# Mutating a minibinder against an HNH nuclease domain-containing protein

The target is an HNH nuclease domain-containing protein.

Target sequence: MPRPDIGDVRAGLLTVKQAARIRGCKPKYLEQLVWQAVKADVLERDGACVICSRPDGVLDVHHRMARGSGGTSVAHIAFGMANLITLCREHHMWVEGNPDEAREHGWKLDHGDTLPADLEVLRFGATVRLFDDGSFLAVVA

Starting binder: SKEELLAEVAKAKKKVEALLRRLERERAKLKKPSSPVEMAISAVQTLLEHIDELMKNGTESQRKAVLKAAKAMLATHPQ

The predicted pose of the binder on its target:
């Protein structure tokens, strides 16, 4: 069943609240639907933990640039595929516990004016840029 | 079918092995160690270990997952 409001929220054309009003549902419910769709796309793009190549077990989808406190986030931070990478549970915990080293590899980004798509990330041992449409580009040395 | 999936995984394994040989040649050409090249070799070697394990002992779902991971790895390291 198509869900047109999910795409509008992902693109930032509607807020979660606005789209939930159109759909006649709770904002938290719609946010979860949008997130599940984004998560599925990121897992399909990556296929494995981008650090260790583990293809199975619990795979988390990690925000490189953290969402803002209070649950209010701009769409490209919350749902943008350039900001999202697949990590196994072990490496997700590692990135959270080792922020300085994670920043060196683009797995953690500081808040700022720079978009995640403009910041390189180490993915399967290669430096790439990720884009919000799910594509990526290897950065040639 | 099970046989078709295993054949696809085996084909992908050969391509990942070729990537490893390419990366090893790149490393051999360098006068100094390269952290990006070493990290790439490690990630490729780890994926090959997962492929071997899941071809032997994996479920159909795990074998599909490792096939997807192999394709993602190859797309990340273009020629």
């Amino acid at each position: 069943m198509p869900r047109p409001d999910i795409g509008d929220v992902r693109a930032g054309l509607l807020t979660v609240k606005q789209a939930a009003r159109i759909r006649g549902c709770k904002p938290k419910y719609l946010e979860q639907l949008v997130w599940q769709a984004v998560k599925a796309d990121v897992l399909e793009r990556d296929g494995a933990c981008v650090i260790c190549s583990r293809p199975d077990g619990v795979l988390d989808v990690h925000h490189r640039m953290a969402r803002g406190s209070g649950g209010t986030s701009v769409a490209h931070i919350a749902f943008g595929m350039a900001n999202l990478i697949t990590l196994c549970r072990e490496h997700h915990m590692w990135v959270e516990g080792n922020p300085d080293e994670a920043r060196e590899h683009g797995w953690k980004l500081d808040h700022g004016d720079t978009l995640p798509a403009d910041l390189e990330v180490l993915r399967f041992g290669a430096t790439v840029r990720l884009f919000d449409d799910g594509s990526f580009l290897a950065v040639v040395a | 079918s099970k046989e078709e999936l295993l054949a696809e995984v085996a084909k992908a394994k050969k391509k990942v092995e070729a990537l490893l040989r390419r990366l090893e040649r790149e490393r051999a050409k360098l006068k100094k160690p390269s952290s990006p090249v070493e990290m790439a070799i490690s990630a490729v070697q780890t994926l090959l270990e997962h492929i071997d394990e899941l071809m032997k002992n994996g479920t159909e779902s795990q074998r599909k997952a490792v096939l997807k991971a192999a394709k993602a790895m190859l797309a990340t390291h273009p020629q």

All structures and outcomes here are computed predictions, and real binding may differ.

## Met39His

Is Met39His a downgrade from the starting binder? No, it is predicted to be a lateral move. In the binder's second helix, Met39 rests against target Trp107 and Leu122. Histidine keeps only the Leu122 contact, suggesting that touching Trp107 adds little. The start remains the running best.

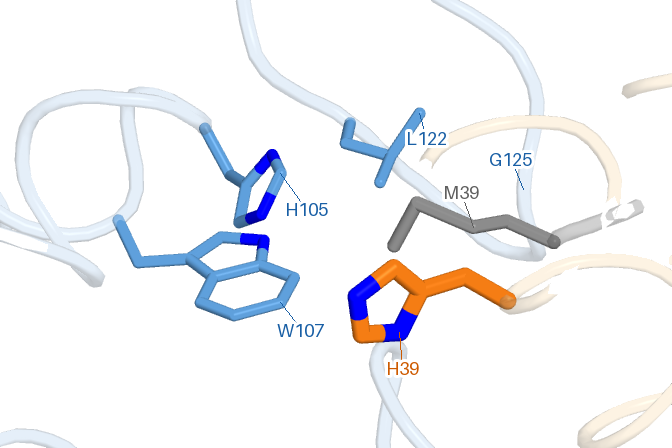
Met39His, with the old side chain in gray, the new one in orange, and target His105, Trp107 and Leu122 in blue. In every panel, a dashed line is a polar contact in that particular model; the discussion ignores those that don't recur across predictions.

## Met39Ile

After Met39Ile, how well does the binder bind? Far better, the prediction says, and this becomes the running best. Isoleucine keeps target Leu122 and trades Trp107 for His105. Binder Pro36, Ala43 and His77 also gain contacts with target Leu122, Cys52 and Phe124, respectively. The shorter side chain may let the whole face settle more snugly.

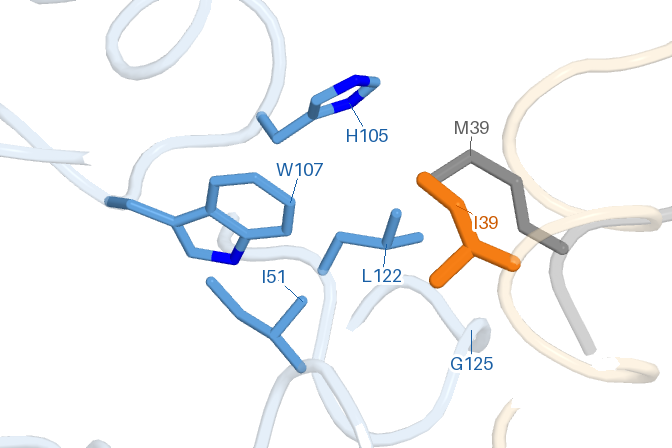
Met39Ile beside target His105, Trp107 and Leu122.

## Ala72Glu

Does Ala72Glu gain or lose affinity? It loses a great deal of predicted affinity. Ala72, in the binder's third helix, lies against target Phe124, whereas the glutamate variant cannot be placed reliably. A larger, negative side chain plausibly fits poorly between that ring and target Asp46.

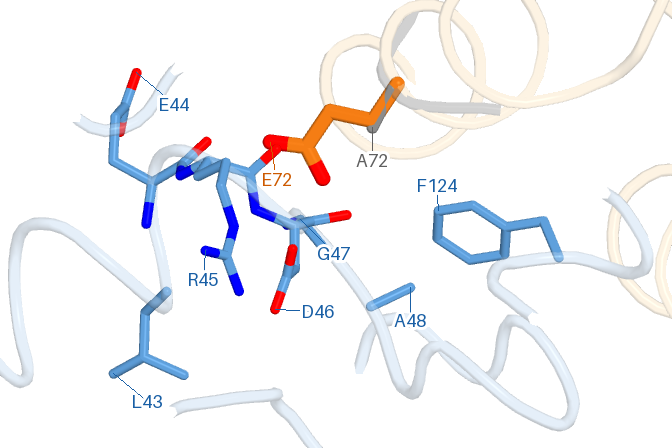
Ala72Glu laid onto the earlier design's pose, near target Arg45, Asp46 and Phe124.

## Ser35Ala/Ala72Gly

What happens to affinity with Ser35Ala/Ala72Gly? Modelled affinity falls sharply. Binder position 35, in the second helix, only grazes target His105 either way. Gly72 exchanges packing against target Phe124 for a backbone hydrogen bond to Arg123, and binder Ile39 loses target His105. The missing methyl at 72 may matter, but neither mutation is tested alone.

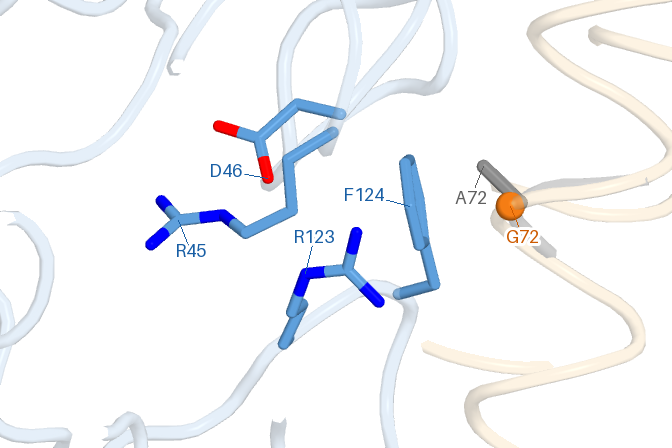
Ala72Gly beside target Asp46, Arg123 and Phe124.

## Pro36Tyr

Is Pro36Tyr expected to strengthen, weaken or preserve binding? It weakens it greatly, by this estimate. Both residues meet target Leu122 from the second helix, but with tyrosine, binder Ile39, Ala43 and Thr76 lose their packing against target His105, Cys52 and Arg123, respectively. The bulky ring may prop the surfaces apart.

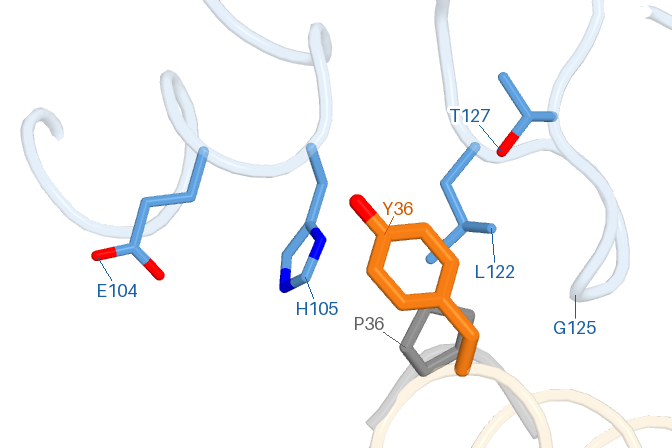
Pro36Tyr near target His105, Leu122 and Gly125.

## Ala40Leu

Does binding get worse or better with Ala40Leu? Much worse, according to the prediction. Ala40, in the binder's second helix, sits against target Gly125, and with leucine no dependable bound arrangement emerges. Glycine lets a helix approach closely, probably leaving room for little more than a methyl group.

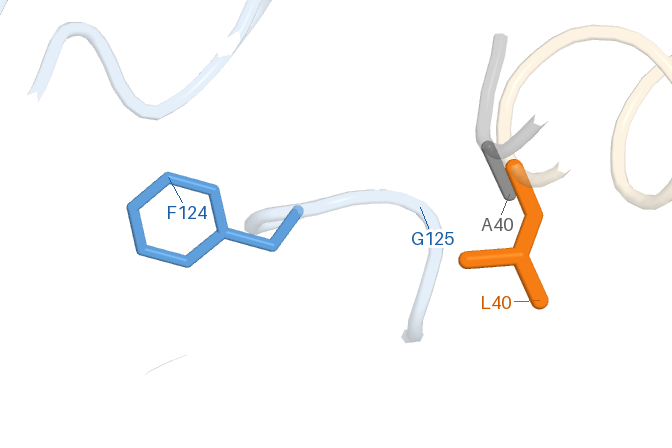
Ala40Leu beside target Phe124 and Gly125.

## Ser35Lys/Ser61Lys

Should Ser35Lys/Ser61Lys count as a downgrade? No, it is a predicted upgrade, and both lysines carry forward. Binder Lys35 still brushes target His105 and now just reaches Glu101. Position 61, in the third helix, has no lasting target contact before or after, and binder Ile39 loses target His105. Attraction to the acidic Glu101 could help, though either mutation might be responsible.

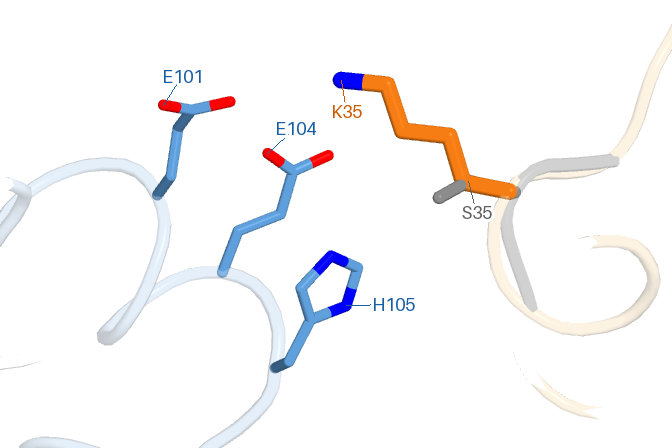
Ser35Lys near target Glu101, Glu104 and His105.

## Ala69Gly

How well does the binder bind after Ala69Gly? It is expected to bind far less well. This third-helix position goes from skimming target Gly47, Ala48 and Pro55 to skimming Asp46, Gly47 and Ala48. Binder Val66 and Ala72 even gain packing against target Pro55 and Phe124, respectively, so contacts do not explain the drop. Glycine may loosen the helix here.

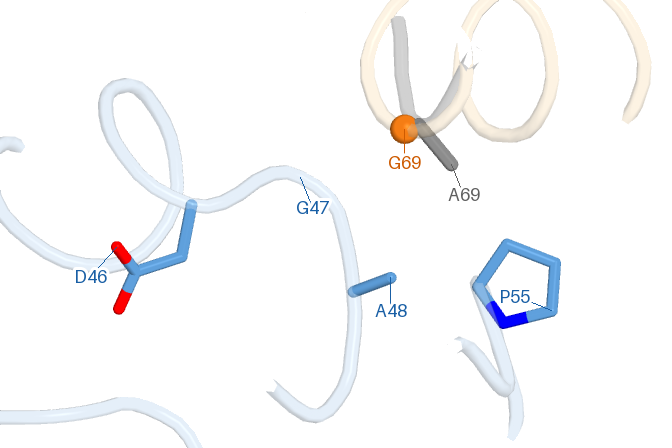
Ala69Gly beside target Gly47, Ala48 and Pro55.

## Ile39Asn

Does Ile39Asn gain or lose affinity? Neither: computed affinity is about unchanged, so Ile39 stays. Asparagine still meets target Leu122. Binder Ala40 swaps packing for a backbone hydrogen bond with target Gly125, Ala43 shifts from target Cys52 to Phe124, Thr46 picks up target Cys52, and Pro36 loses target Leu122. Compact size may matter more than greasiness at position 39.

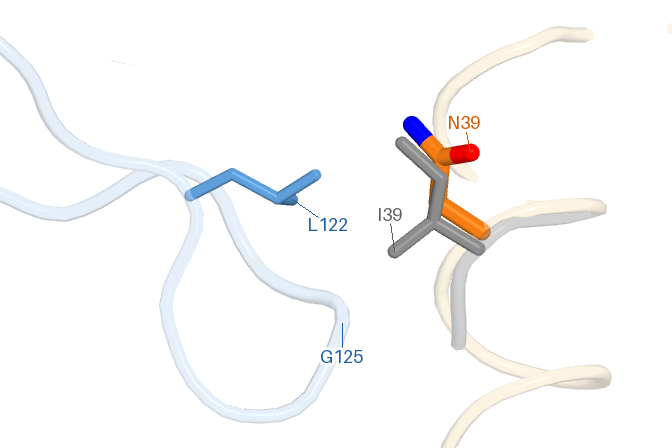
Ile39Asn near target Leu122 and Gly125, with the old binder laid onto the new pose.

## Leu54Gly

What does Leu54Gly do to affinity? Predicted affinity rises, and Gly54 joins the running best. Neither residue at this second-helix position makes a consistent contact with the target, so the interface offers no explanation.

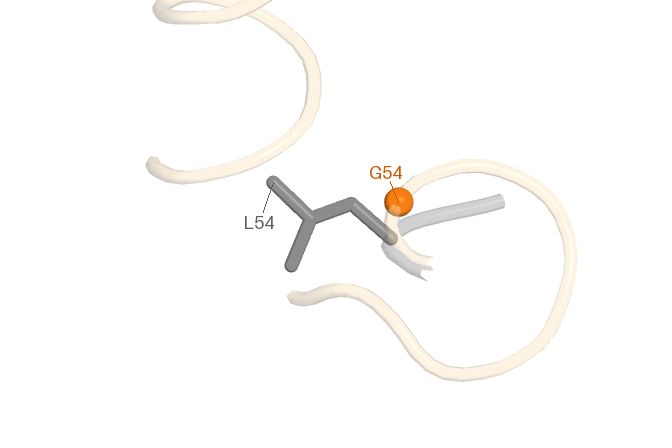
Leu54Gly, with no target residue close enough to draw.

## Lys68Leu/His77Leu

Would Lys68Leu/His77Leu strengthen, weaken or preserve binding? It weakens it, by the computed estimate. In the third helix, Leu68 still touches target Glu44 and Gly47 but cannot form lysine's salt bridge to Glu44. In the following loop, Leu77 keeps target Phe124 and Ala126 but lacks histidine's hydrogen bond to the Phe124 backbone. Binder Ile39 also moves from target Leu122 to Gly125, and Pro78 loses target Ala138. The missing polar links are plausible causes, though their shares are unknown.

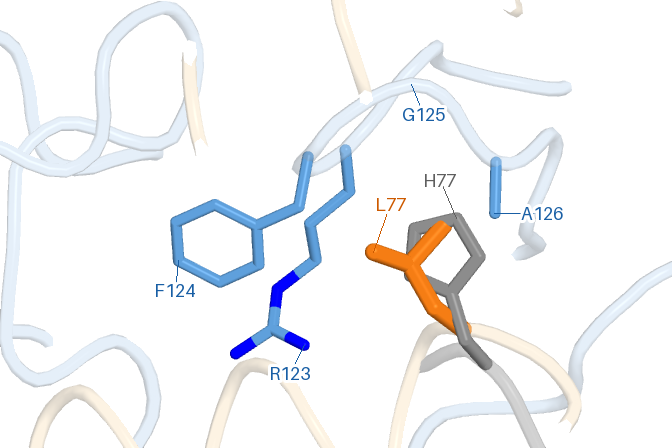
His77Leu beside target Phe124 and Ala126.

## Ala43Glu

Is binding worse or better with Ala43Glu? Far worse, as modelled. From the second helix, Ala43 nestles against target Cys52 while its backbone hydrogen-bonds to Ser53. The glutamate variant finds no convincing pose, probably because this close approach cannot house a long, charged side chain.

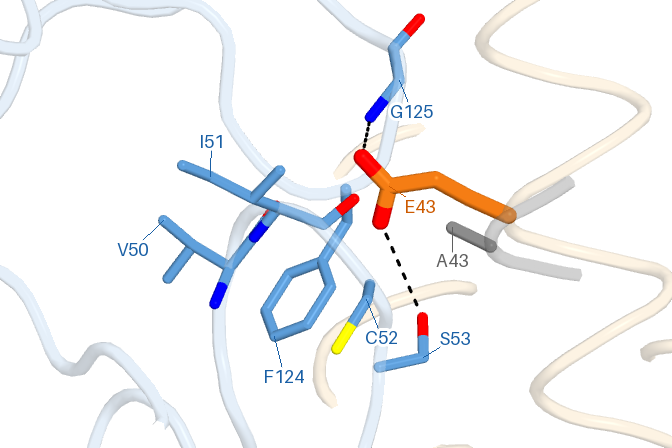
Ala43Glu near target Cys52, Ser53 and Phe124.

## His50Ala/Lys68Arg

Is His50Ala/Lys68Arg a step down from the running best? No, the prediction is essentially level, and neither mutation is kept. Ala50, in the second helix, retains histidine's contact with target Pro55. Arg68 preserves the packing against target Glu44 and Gly47 and, being positive, the Glu44 salt bridge. Binder Ile39 gains target Gly125, while Ala43 loses its hydrogen bond to target Ser53.

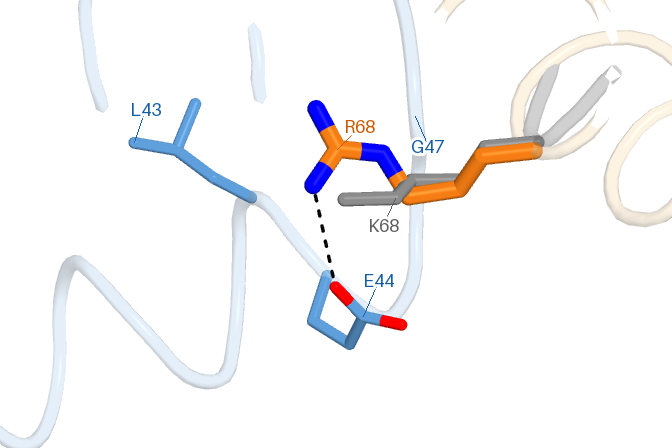
Lys68Arg beside target Glu44 and Gly47.

## Ala72Tyr

With Ala72Tyr, how well does the binder hold on? Much less well, the prediction suggests. Binder Ala72 now lightly touches target Arg45, Asp46, Arg123, Phe124 and Phe136, and tyrosine leaves the binder's placement uncertain. As with glutamate, the space seems too tight.

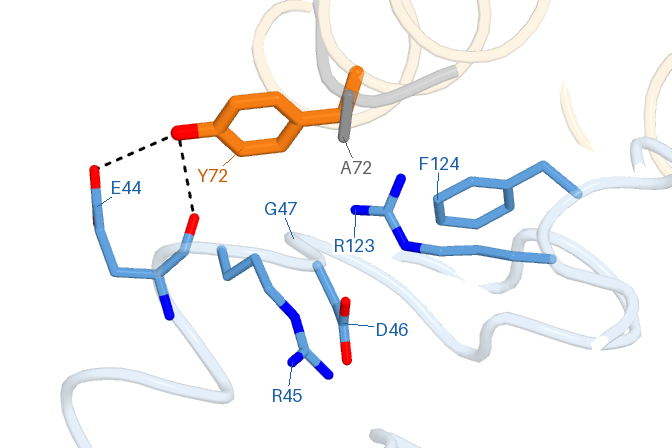
Ala72Tyr among target Arg45, Asp46, Arg123 and Phe124.

## Ile39Glu/Ala65Ile

Is affinity gained or lost with Ile39Glu/Ala65Ile? A large loss is predicted. Where binder Ile39 packed against target Leu122, glutamate only skims it, His105 and Trp107. Third-helix position 65 goes from grazing target Gly47 and Pro55 to pressing on Pro55. A charge beside hydrophobic residues could be costly, but so could the added bulk at 65.

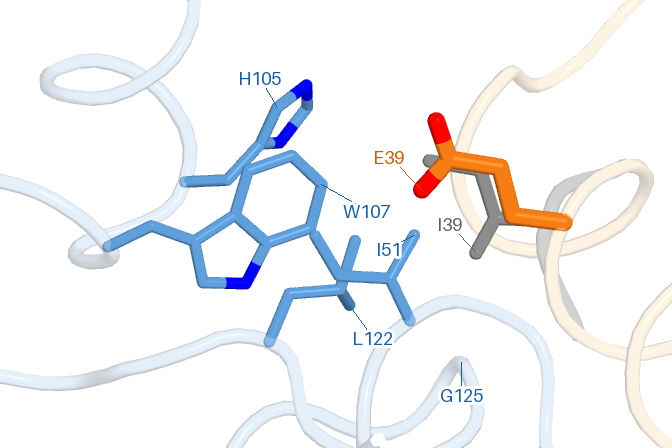
Ile39Glu near target His105, Trp107 and Leu122.

## Ala43Leu

How does affinity respond to Ala43Leu? Computed affinity falls steeply. Leucine keeps target Cys52 and the Ser53 hydrogen bond, and adds Ile51 and Phe124. However, binder Pro36 and Ile39 both lose target Leu122, and Thr76 stops packing against target Arg123. Extra bulk here appears to buy local contacts at the expense of the wider fit.

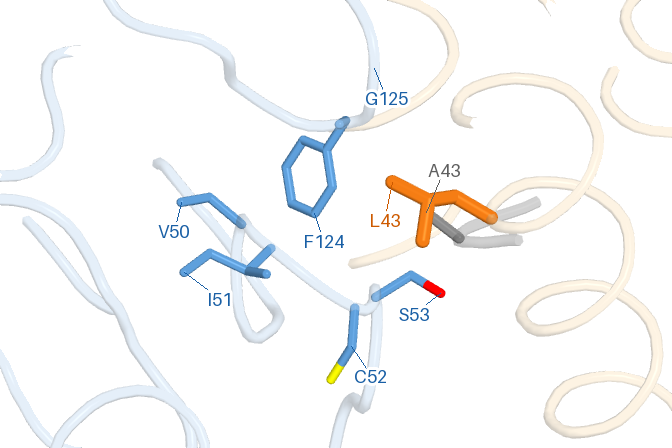
Ala43Leu beside target Ile51, Cys52, Ser53 and Phe124.

## His77Met

Does His77Met strengthen, weaken or preserve binding? It weakens it, by this prediction. Methionine still lies against target Phe124 and Ala126, and binder His50 gains target Arg54, but the hydrogen bond to the Phe124 backbone disappears. Leu77 lacked it too, suggesting that packing alone cannot replace it.

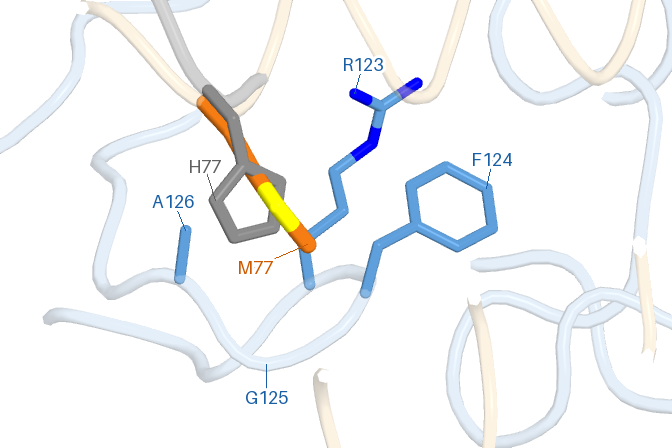
His77Met beside target Phe124 and Ala126.

## What this target wants

The overall best design carries Ser35Lys/Met39Ile/Leu54Gly/Ser61Lys and is predicted to bind far better than the start, with a confidently modelled interface.

Final binder: SKEELLAEVAKAKKKVEALLRRLERERAKLKKPSKPVEIAISAVQTLLEHIDEGMKNGTEKQRKAVLKAAKAMLATHPQ

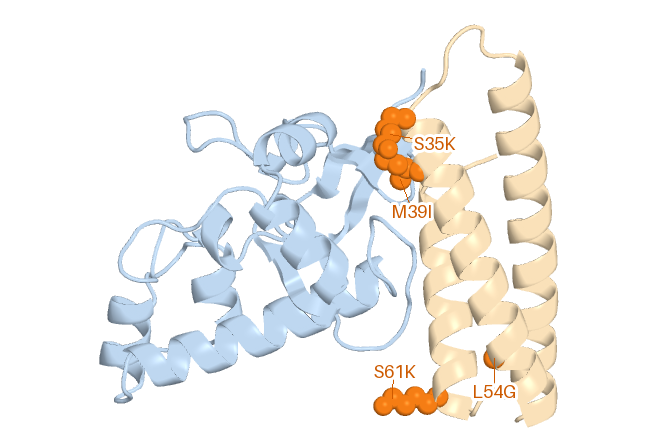
The final complex, with the target in pale blue, the binder in pale orange and side chains that differ from the start as orange spheres.

The predictions favor a close fit built on alanines at binder positions 40, 43 and 72, facing target Gly125, Cys52 and Phe124, respectively. Beside target Leu122, they favor proline at 36 and a compact, uncharged residue at 39, with isoleucine and asparagine about equal. Binder Met73, Ala75, Thr76 and Pro78 extend the interface over target Arg123, Phe124, Phe136 and Ala138, though none is varied here.

For polar contacts, the predictions favor histidine at binder position 77, bonded to the target's Phe124 backbone, and probably a positive residue at 68, facing target Glu44. The Lys35/Lys61 pair and Gly54 also help, for less clear reasons.

They argue against bulk at 36, 40, 43 and 72, glycine at 69, and purely hydrophobic replacements at 77. Glycine at 72 and glutamate at 39 are suspect too, although each appears only alongside another mutation.